# Tuning a nanobody against RpfG

The starting design was a 116-residue nanobody that had no well-defined position on its target, the cyclic di-GMP phosphodiesterase response regulator RpfG from Eubacterium (possibly a single domain of it). All structures and binding changes here are computational predictions, not laboratory observations.

Target sequence: MQALIKTQFERCSESVRQHCLRTGSWIRKIIKELGREELLSIWQLEEMSPVDYHDIGKAETEDTPGHCTMGAQFFRNLYETKTTCFAEQIFCSVAADLCRFHHYRYDGKDNPKMVSGQDIPVIARVCAVANAFDHLQESGRQPDEAYENICKESGILYDPAVVQALGEAIHQ

Starting nanobody: QLQLVESGGGLVQAGGSLRLSCTASGSAKGMGWFRQGPGKEREFVAVIVFKVDFIYYVDSVKGRFTISRDNAKNTLYLQMNSLKSEDTAVYYCAASKEDNKDQSYWGKGTRVTVSS

Structure prediction before any mutation:
């Protein structure tokens, strides 16, 4: 299983892989600020974490929402056909949710089936914020400026508790 | 070794309900349910991780099945409502110990048959 995931991730461009890893680093920091650090341990499969793979679907397509669907399907195929233990099931299920939902709006507007708020998986709500933060910094914004932009969308695009946790993580 | 004993399987009409139970002989990091339908591979159904409120369901059972636990009895439950013929399977309880990263422990299974 781990080799299949690594092989698929290596099909992504170097810039996509580095973006995924930076986003995963922020996801870890935000989860720690939310007081949910034990989730990181539960989700872990050996040395791999699902938080590092939100854009793995870009191995197949750069299209949005297509890459979300392709990433989710990759992990769903694994847990339906290749898992041999409980830890593998948890990893793949969390990774599939991360891929599928990381572009969902917190307010539910324009989301499939109007899924909103706490019905969006926690990993995806955290990733939405971490992903936006990395993209804003890639465009040249400083951390505080990027954070201000994210705050404008609190309760709209982003979970307010996650936005607050990012603010704490930036100044640590 | 962690031992798991399932019960509660049986024959039920489509649209009916069953409650499966699984008793563990000791502590587990999390527990879950898997099933194997006729001529199919074993598939994931639901998981609960006890240390945090982490509960996960396969899409085909969301809204119909509920996983829960009785902490005092080391017992895991699966409440199955609105049963369909495709839910016919042997249901296996599984658990993972905190100190065993890749080891899953399995029960012997309990058979659920959903008739039309």
């Amino acid at each position: 299983m781990q080799a299949l995931i690594k092989t698929q991730f290596e099909r992504c461009s170097e810039s996509v892989r580095q973006h995924c890893l930076r986003t995963g680093s922020w996801i870890r920091k935000i989860i720690k600020e939310l007081g949910r650090e034990e989730l990181l341990s539960i989700w872990q499969l050996e040395e791999m974490s699902p938080v590092d793979y939100h854009d793995i679907g870009k191995a197949e397509t750069e299209d949005t929402p297509g890459h979300c669907t392709m990433g989710a399907q990759f992990f769903r195929n694994l847990y339906e056909t290749k898992t041999t233990c409980f830890a593998e099931q948890i990893f793949c299920s969390v990774a599939a949710d991360l891929c599928r939902f990381h572009h969902y709006r917190y307010d539910g507007k324009d989301n499939p089936k109007m899924v909103s708020g706490q019905d969006i998986p926690v990993i995806a709500r955290v990733c939405a914020v971490a992903n936006a933060f990395d993209h804003l910094q890639e465009s040249g914004r400083q951390p505080d400026e990027a954070y201000e932009n994210i705050c404008k969308e609190s309760g709209i695009l982003y979970d307010p508790a996650v936005v607050q946790a990012l603010g704490e993580a930036i100044h640590q | 070794q962690l031992q798991l004993v399932e019960s509660g399987g049986g024959l039920v009409q489509a649209g009916g309900s069953l409650r499966l139970s699984c008793t563990a002989s000791g502590s587990a990091k999390g527990m879950g349910w898997f099933r194997q339908g006729p001529g199919k591979e074993r598939e994931f159904v639901a998981v609960i991780v006890f240390k945090v409120d982490f509960i996960y369901y396969v899409d085909s059972v969301k809204g119909r099945f509920t996983i829960s636990r009785d902490n005092a009895k080391n017992t895991l439950y699966l409440q199955m409502n609105s049963l369909k013929s495709e839910d016919t399977a042997v249901y296996y309880c599984a658990a993972s110990k905190e100190d065993n990263k890749d080891q899953s422990y399995w029960g012997k299974g309990t058979r659920v048959t959903v008739s039309s």

Numbering runs sequentially along each chain and follows no antibody scheme. Every substitution was in the nanobody, and each mutant was compared with the parent sequence, meaning the best design up to that point.

## 1. K to E at position 29, S to D at position 96

This mutant came out behind the starting design in the prediction. Both substitutions made the nanobody more negative, but neither design docked reliably, so no contact explained the loss.

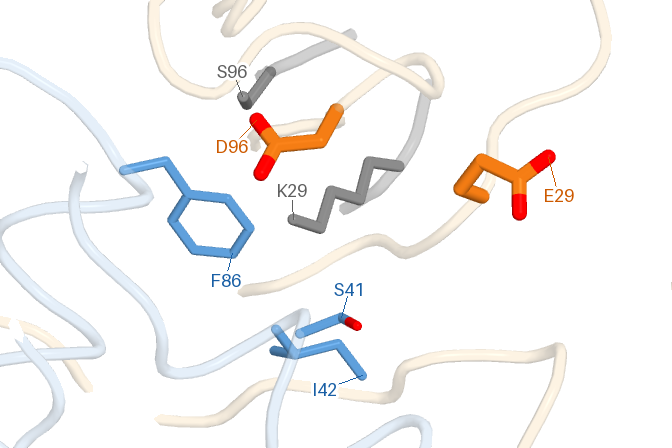
S96D and K29E are shown with old side chains in gray, new ones in orange, and target S41, I42 and F86 in blue. These views use one predicted model apiece and draw its polar contacts as dashes; the text goes by what most predictions agree on, which may be fewer bonds.

## 2. S to L at position 96, S to W at position 104

Computed binding went down, and the pair was dropped. Two small polar residues became bulky hydrophobic ones without giving the nanobody a definite placement, which left the cause unclear.

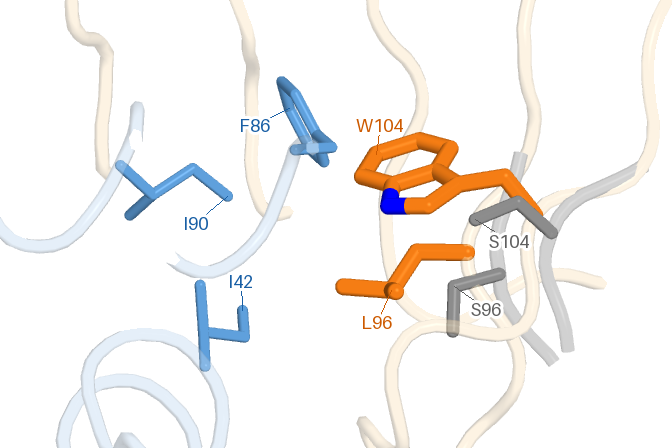
S104W and S96L appear with target I42, F86 and I90, with the old binder laid onto the new pose.

## 3. D to S at position 102

The substitution was predicted to be tolerated, with no real gain. Removing the negative charge left the docking just as uncertain, and the starting design remained the parent sequence.

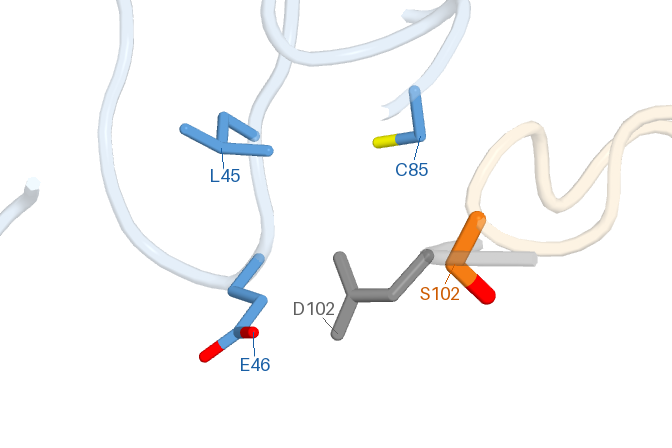
D102S is shown with target L45, E46 and C85.

## 4. G to F at position 32

This mutant was expected to be a weaker binder and was set aside. A large ring can be hard to fit where a glycine stood, but there was no trustworthy pose to test that idea against.

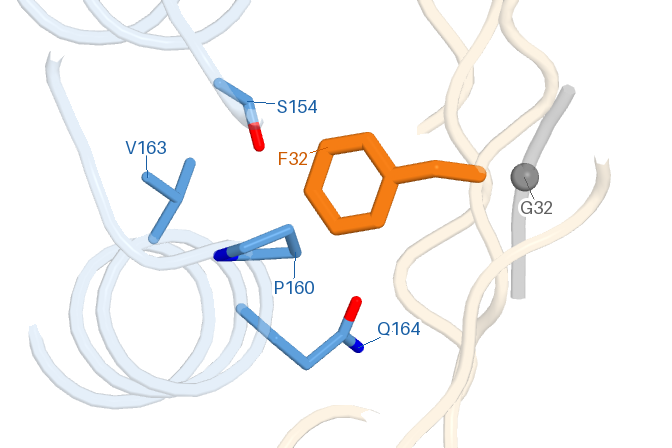
G32F appears with target S154, P160, V163 and Q164, with the old binder laid onto the new pose.

## 5. V to F at position 49, Q to F at position 103

The modelled interface improved greatly, and this mutant became the parent sequence. The nanobody now had a definite pose, with F49 at the start of CDR2 resting against target I42, and F103 in CDR3 against target F86. Both target residues are hydrophobic and lie in helices, so the rings probably supplied complementary nonpolar surface. This mutant alone could not apportion the credit.

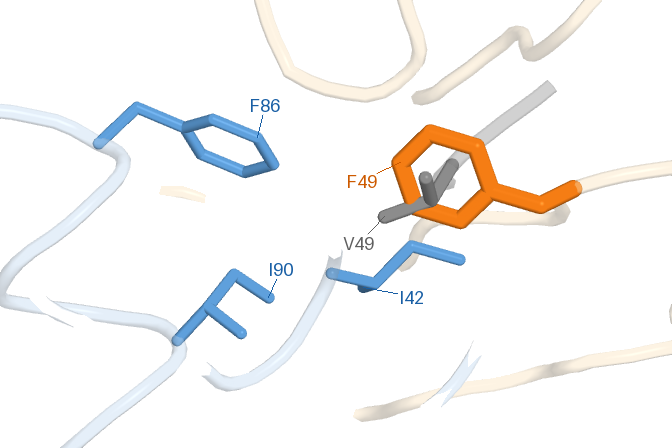
V49F is shown with target I42, F86 and I90.

## 6. F to S at position 49

Computed binding fell sharply. F49 had covered target I42, and with serine there the nanobody no longer docked convincingly, even with its F103 intact. A small polar side chain apparently could not replace the ring, so F49 stayed.

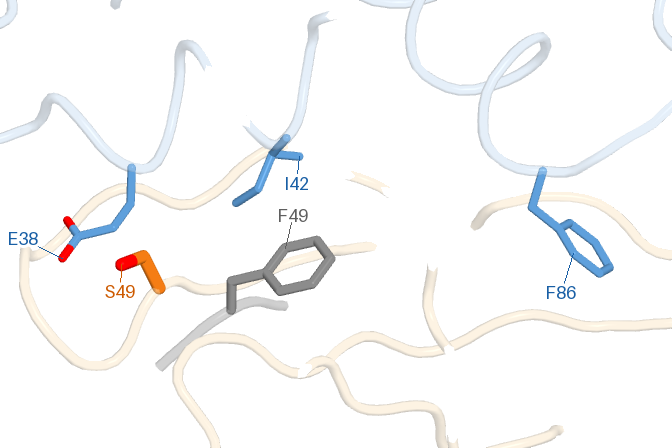
F49S is shown with target E38, I42 and F86.

## 7. D to E at position 53

The mutant came out about level in the prediction and was not kept. Both acidic residues only grazed target R36 from CDR2, so the extra length seemed to add nothing.

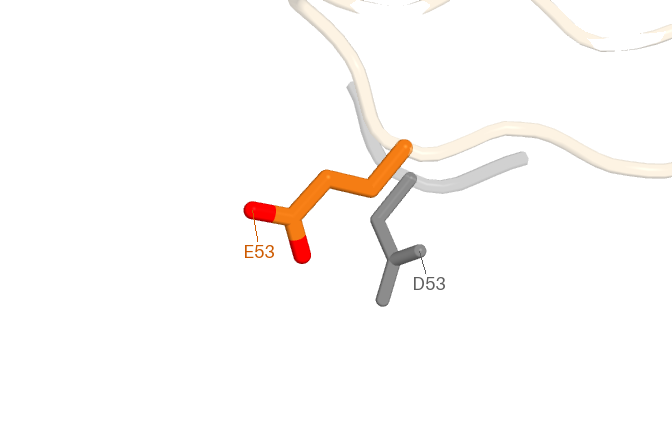
D53E is shown with no target residue close enough to be drawn.

## 8. V to D at position 52, F to Y at position 103

Together these were predicted to be tolerated, and the parent sequence stayed as it was. D52 kept the backbone hydrogen bond to target R36, but gave up valine's packing against target E38 and L39 and brought a like charge near that glutamate. Y103 still lay against target F86. Elsewhere, nanobody Y56 gained contact with target I90, while nanobody K101 lost its hydrogen bond to the target's I42 backbone. Gains and losses may have cancelled.

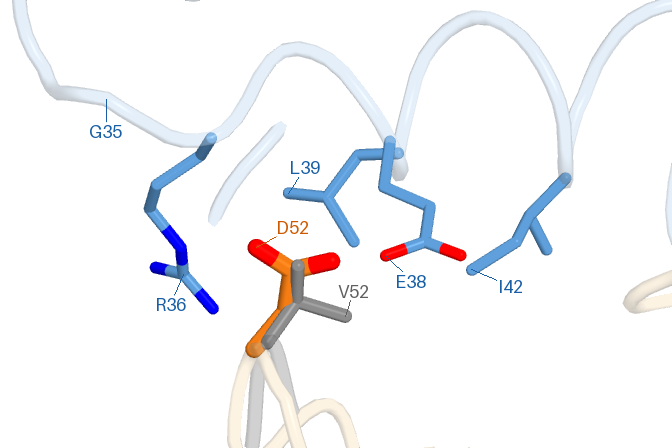
V52D is shown with target G35, R36, E38, L39 and I42.

## 9. F to I at position 49, F to M at position 103

The modelled interface deteriorated badly, and both phenylalanines were retained. Without the rings that had met target I42 and F86, the pose became uncertain. Since both replacements were hydrophobic, ring size or shape probably mattered at one or both positions.

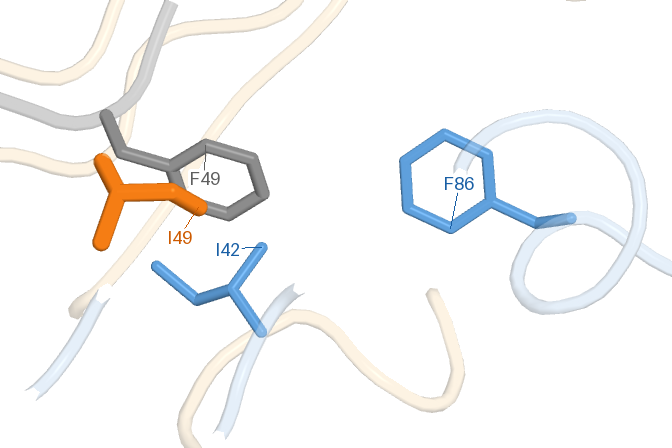
F49I is shown with target I42 and F86.

## 10. F to S at position 103

This substitution was predicted to be severely damaging and was discarded. Removing the ring that touched target F86 left no dependable pose, although nanobody F49 remained. Together with mutant 6, this suggested that both rings were needed.

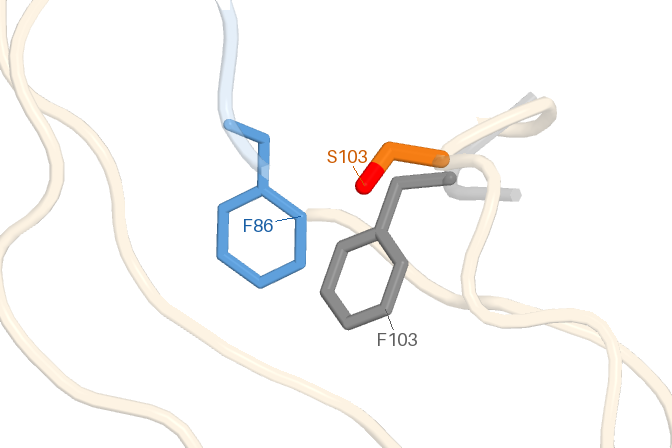
F103S appears with target F86, with the mutant laid onto the earlier design's pose.

## 11. K to P at position 101

Computed binding went up, and P101 joined the parent sequence. In CDR3, K101 had hydrogen-bonded to the backbone of target S41, I42 and Q44 and leaned on target I42 and F86. Proline gave up those bonds and nestled against target I42 and A87. Nearby, nanobody D99 gained a backbone hydrogen bond to target S41 and contact with target I42. The compact ring may have suited this nonpolar patch while stiffening the loop.

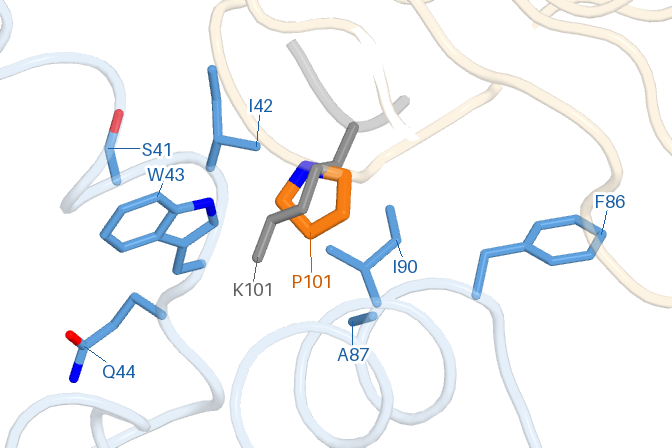
K101P is shown with target S41, I42, W43, Q44, F86, A87 and I90.

## 12. P to E at position 101

This mutant was expected to be a much weaker binder, so proline stayed. E101 touched target F86, A87 and I90, but both it and nanobody D99 lost the packing against target I42. An acid among nonpolar residues probably paid a desolvation cost, without lysine's hydrogen bonds or proline's rigidity to compensate.

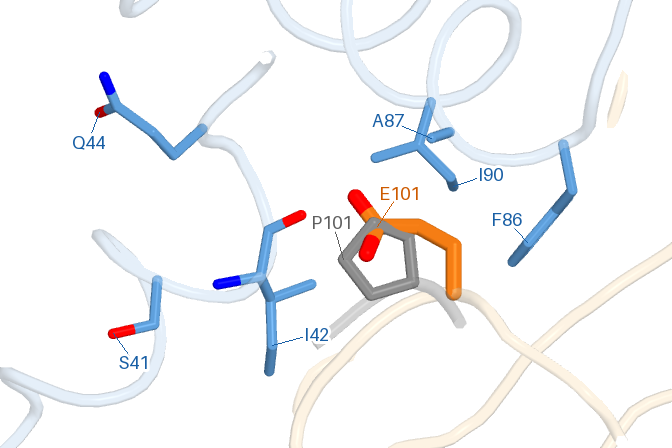
P101E is shown with target S41, I42, Q44, F86, A87 and I90.

## 13. K to N at position 51

The mutant came out ahead in the prediction and became the parent sequence. K51 in CDR2 had packed and formed a salt bridge with target E38, whereas N51 had no persistent target partner. Framework F44 gained a backbone hydrogen bond to target Q89, and nanobody D99 lost its own to target S41. These contacts did not clearly explain the gain, but the salt bridge appeared dispensable.

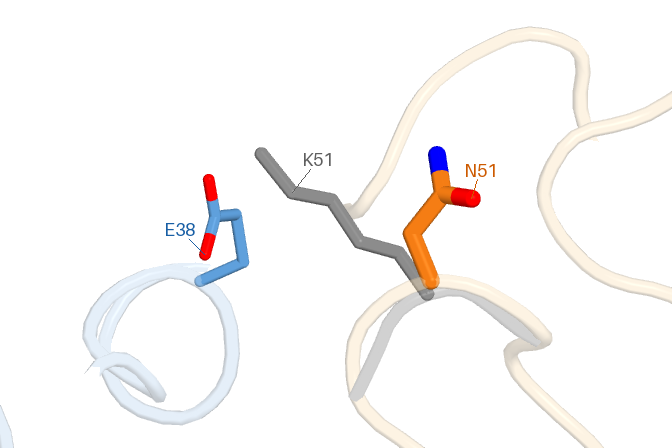
K51N is shown with target E38.

## 14. V to I at position 47

Computed binding was essentially unchanged, and V47 was kept. Either branched side chain at this framework position sat against target F86, which suggested room for an extra methyl group but no reward for it.

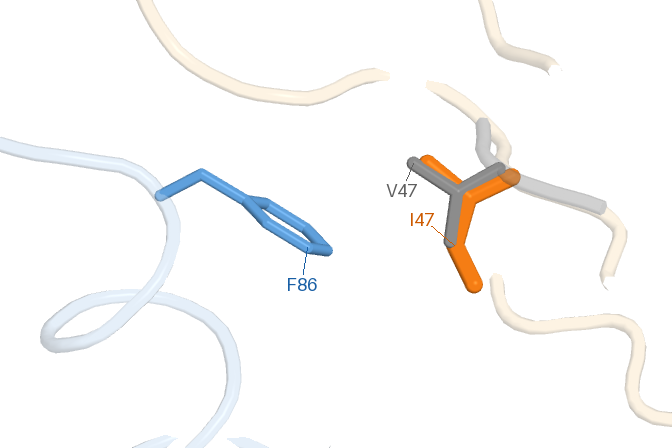
V47I is shown with target F86.

## 15. V to K at position 47, F to H at position 54

This pair came out far behind in the prediction and was dropped. V47 had contacted target F86, and F54 had lain against target L39, W43 and I90, but the mutant could not be placed reliably. Charge or polarity at these hydrophobic contacts was the likely problem, though neither substitution could be blamed individually.

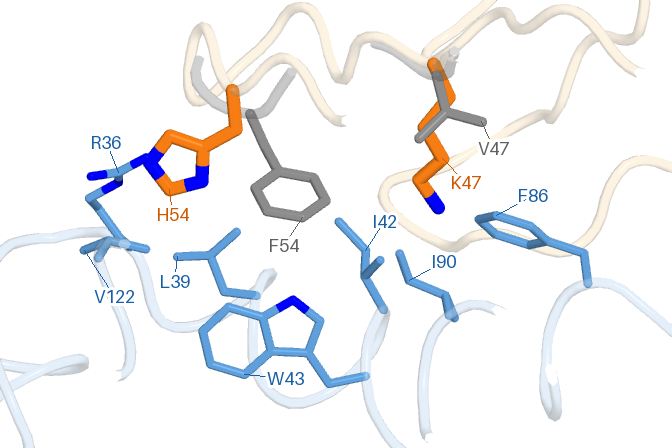
F54H and V47K appear with target R36, L39, I42, W43, F86, I90 and V122, with the mutant laid onto the earlier design's pose.

## 16. F to W at position 54

The substitution was predicted to be advantageous and was carried forward. W54 kept phenylalanine's contacts with target L39, W43 and I90 and also reached target I42 and V94, so the larger ring probably filled the hydrophobic patch more completely. In the nanobody framework, E43 gained contact with target Y79, F44 traded target S93 for I90, and K62 lost a salt bridge to target D97.

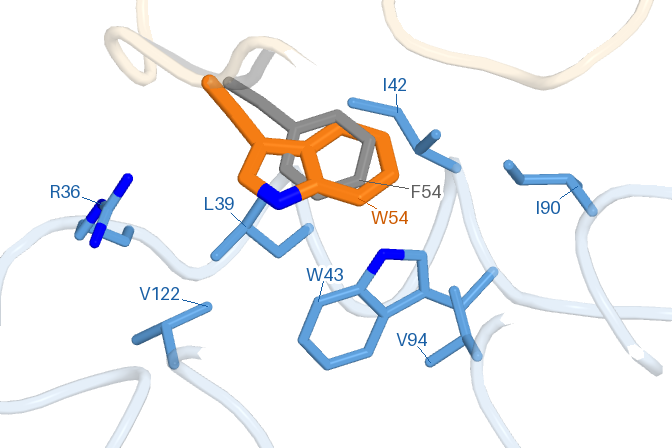
F54W is shown with target R36, L39, I42, W43, I90, V94 and V122.

## The final design and what the target wants

Mutant 16 was the best overall and was expected to be a far stronger binder than the start, with a confidently modelled interface. It carried V to F at position 49, K to N at position 51, F to W at position 54, K to P at position 101 and Q to F at position 103.

Final nanobody: QLQLVESGGGLVQAGGSLRLSCTASGSAKGMGWFRQGPGKEREFVAVIFFNVDWIYYVDSVKGRFTISRDNAKNTLYLQMNSLKSEDTAVYYCAASKEDNPDFSYWGKGTRVTVSS

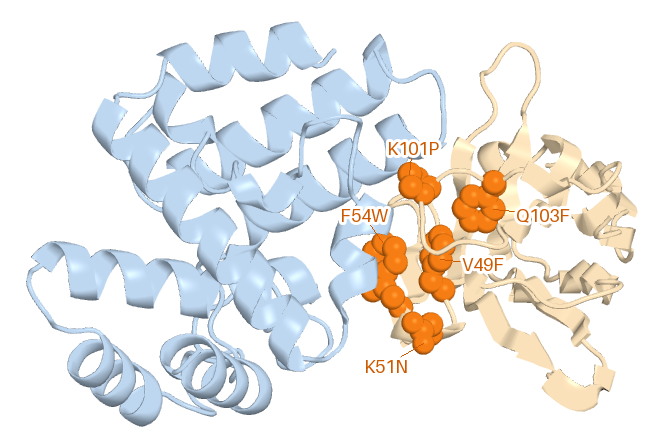
The whole final complex is shown with the target in pale blue, the binder in pale orange, and side chains that differ from the start as orange spheres.

The predictions favored covering the hydrophobic helical surface formed by target L39, I42, W43, F86, A87, I90 and V94. That meant aromatic rings at nanobody positions 49 and 103, facing target I42 and F86 respectively. Phenylalanine served at both, and tyrosine at 103 was tolerated in a double mutant. They also favored tryptophan at 54, proline at 101, valine or isoleucine at 47, and asparagine over lysine at 51.

Other nanobody residues contributed contacts but were never varied. F34 and F44 touched target F86, Y56 lay against target I90 and V94 and hydrogen-bonded to target D97, and D59 formed a salt bridge with target R76.

The predictions argued against serine at nanobody position 49 or 103, replacing both of those rings with nonaromatic side chains, glutamate at 101, and lysine at 47 combined with histidine at 54. Overall, they favored well-fitted nonpolar side chains in the centre of this interface over preserving every hydrogen bond or salt bridge.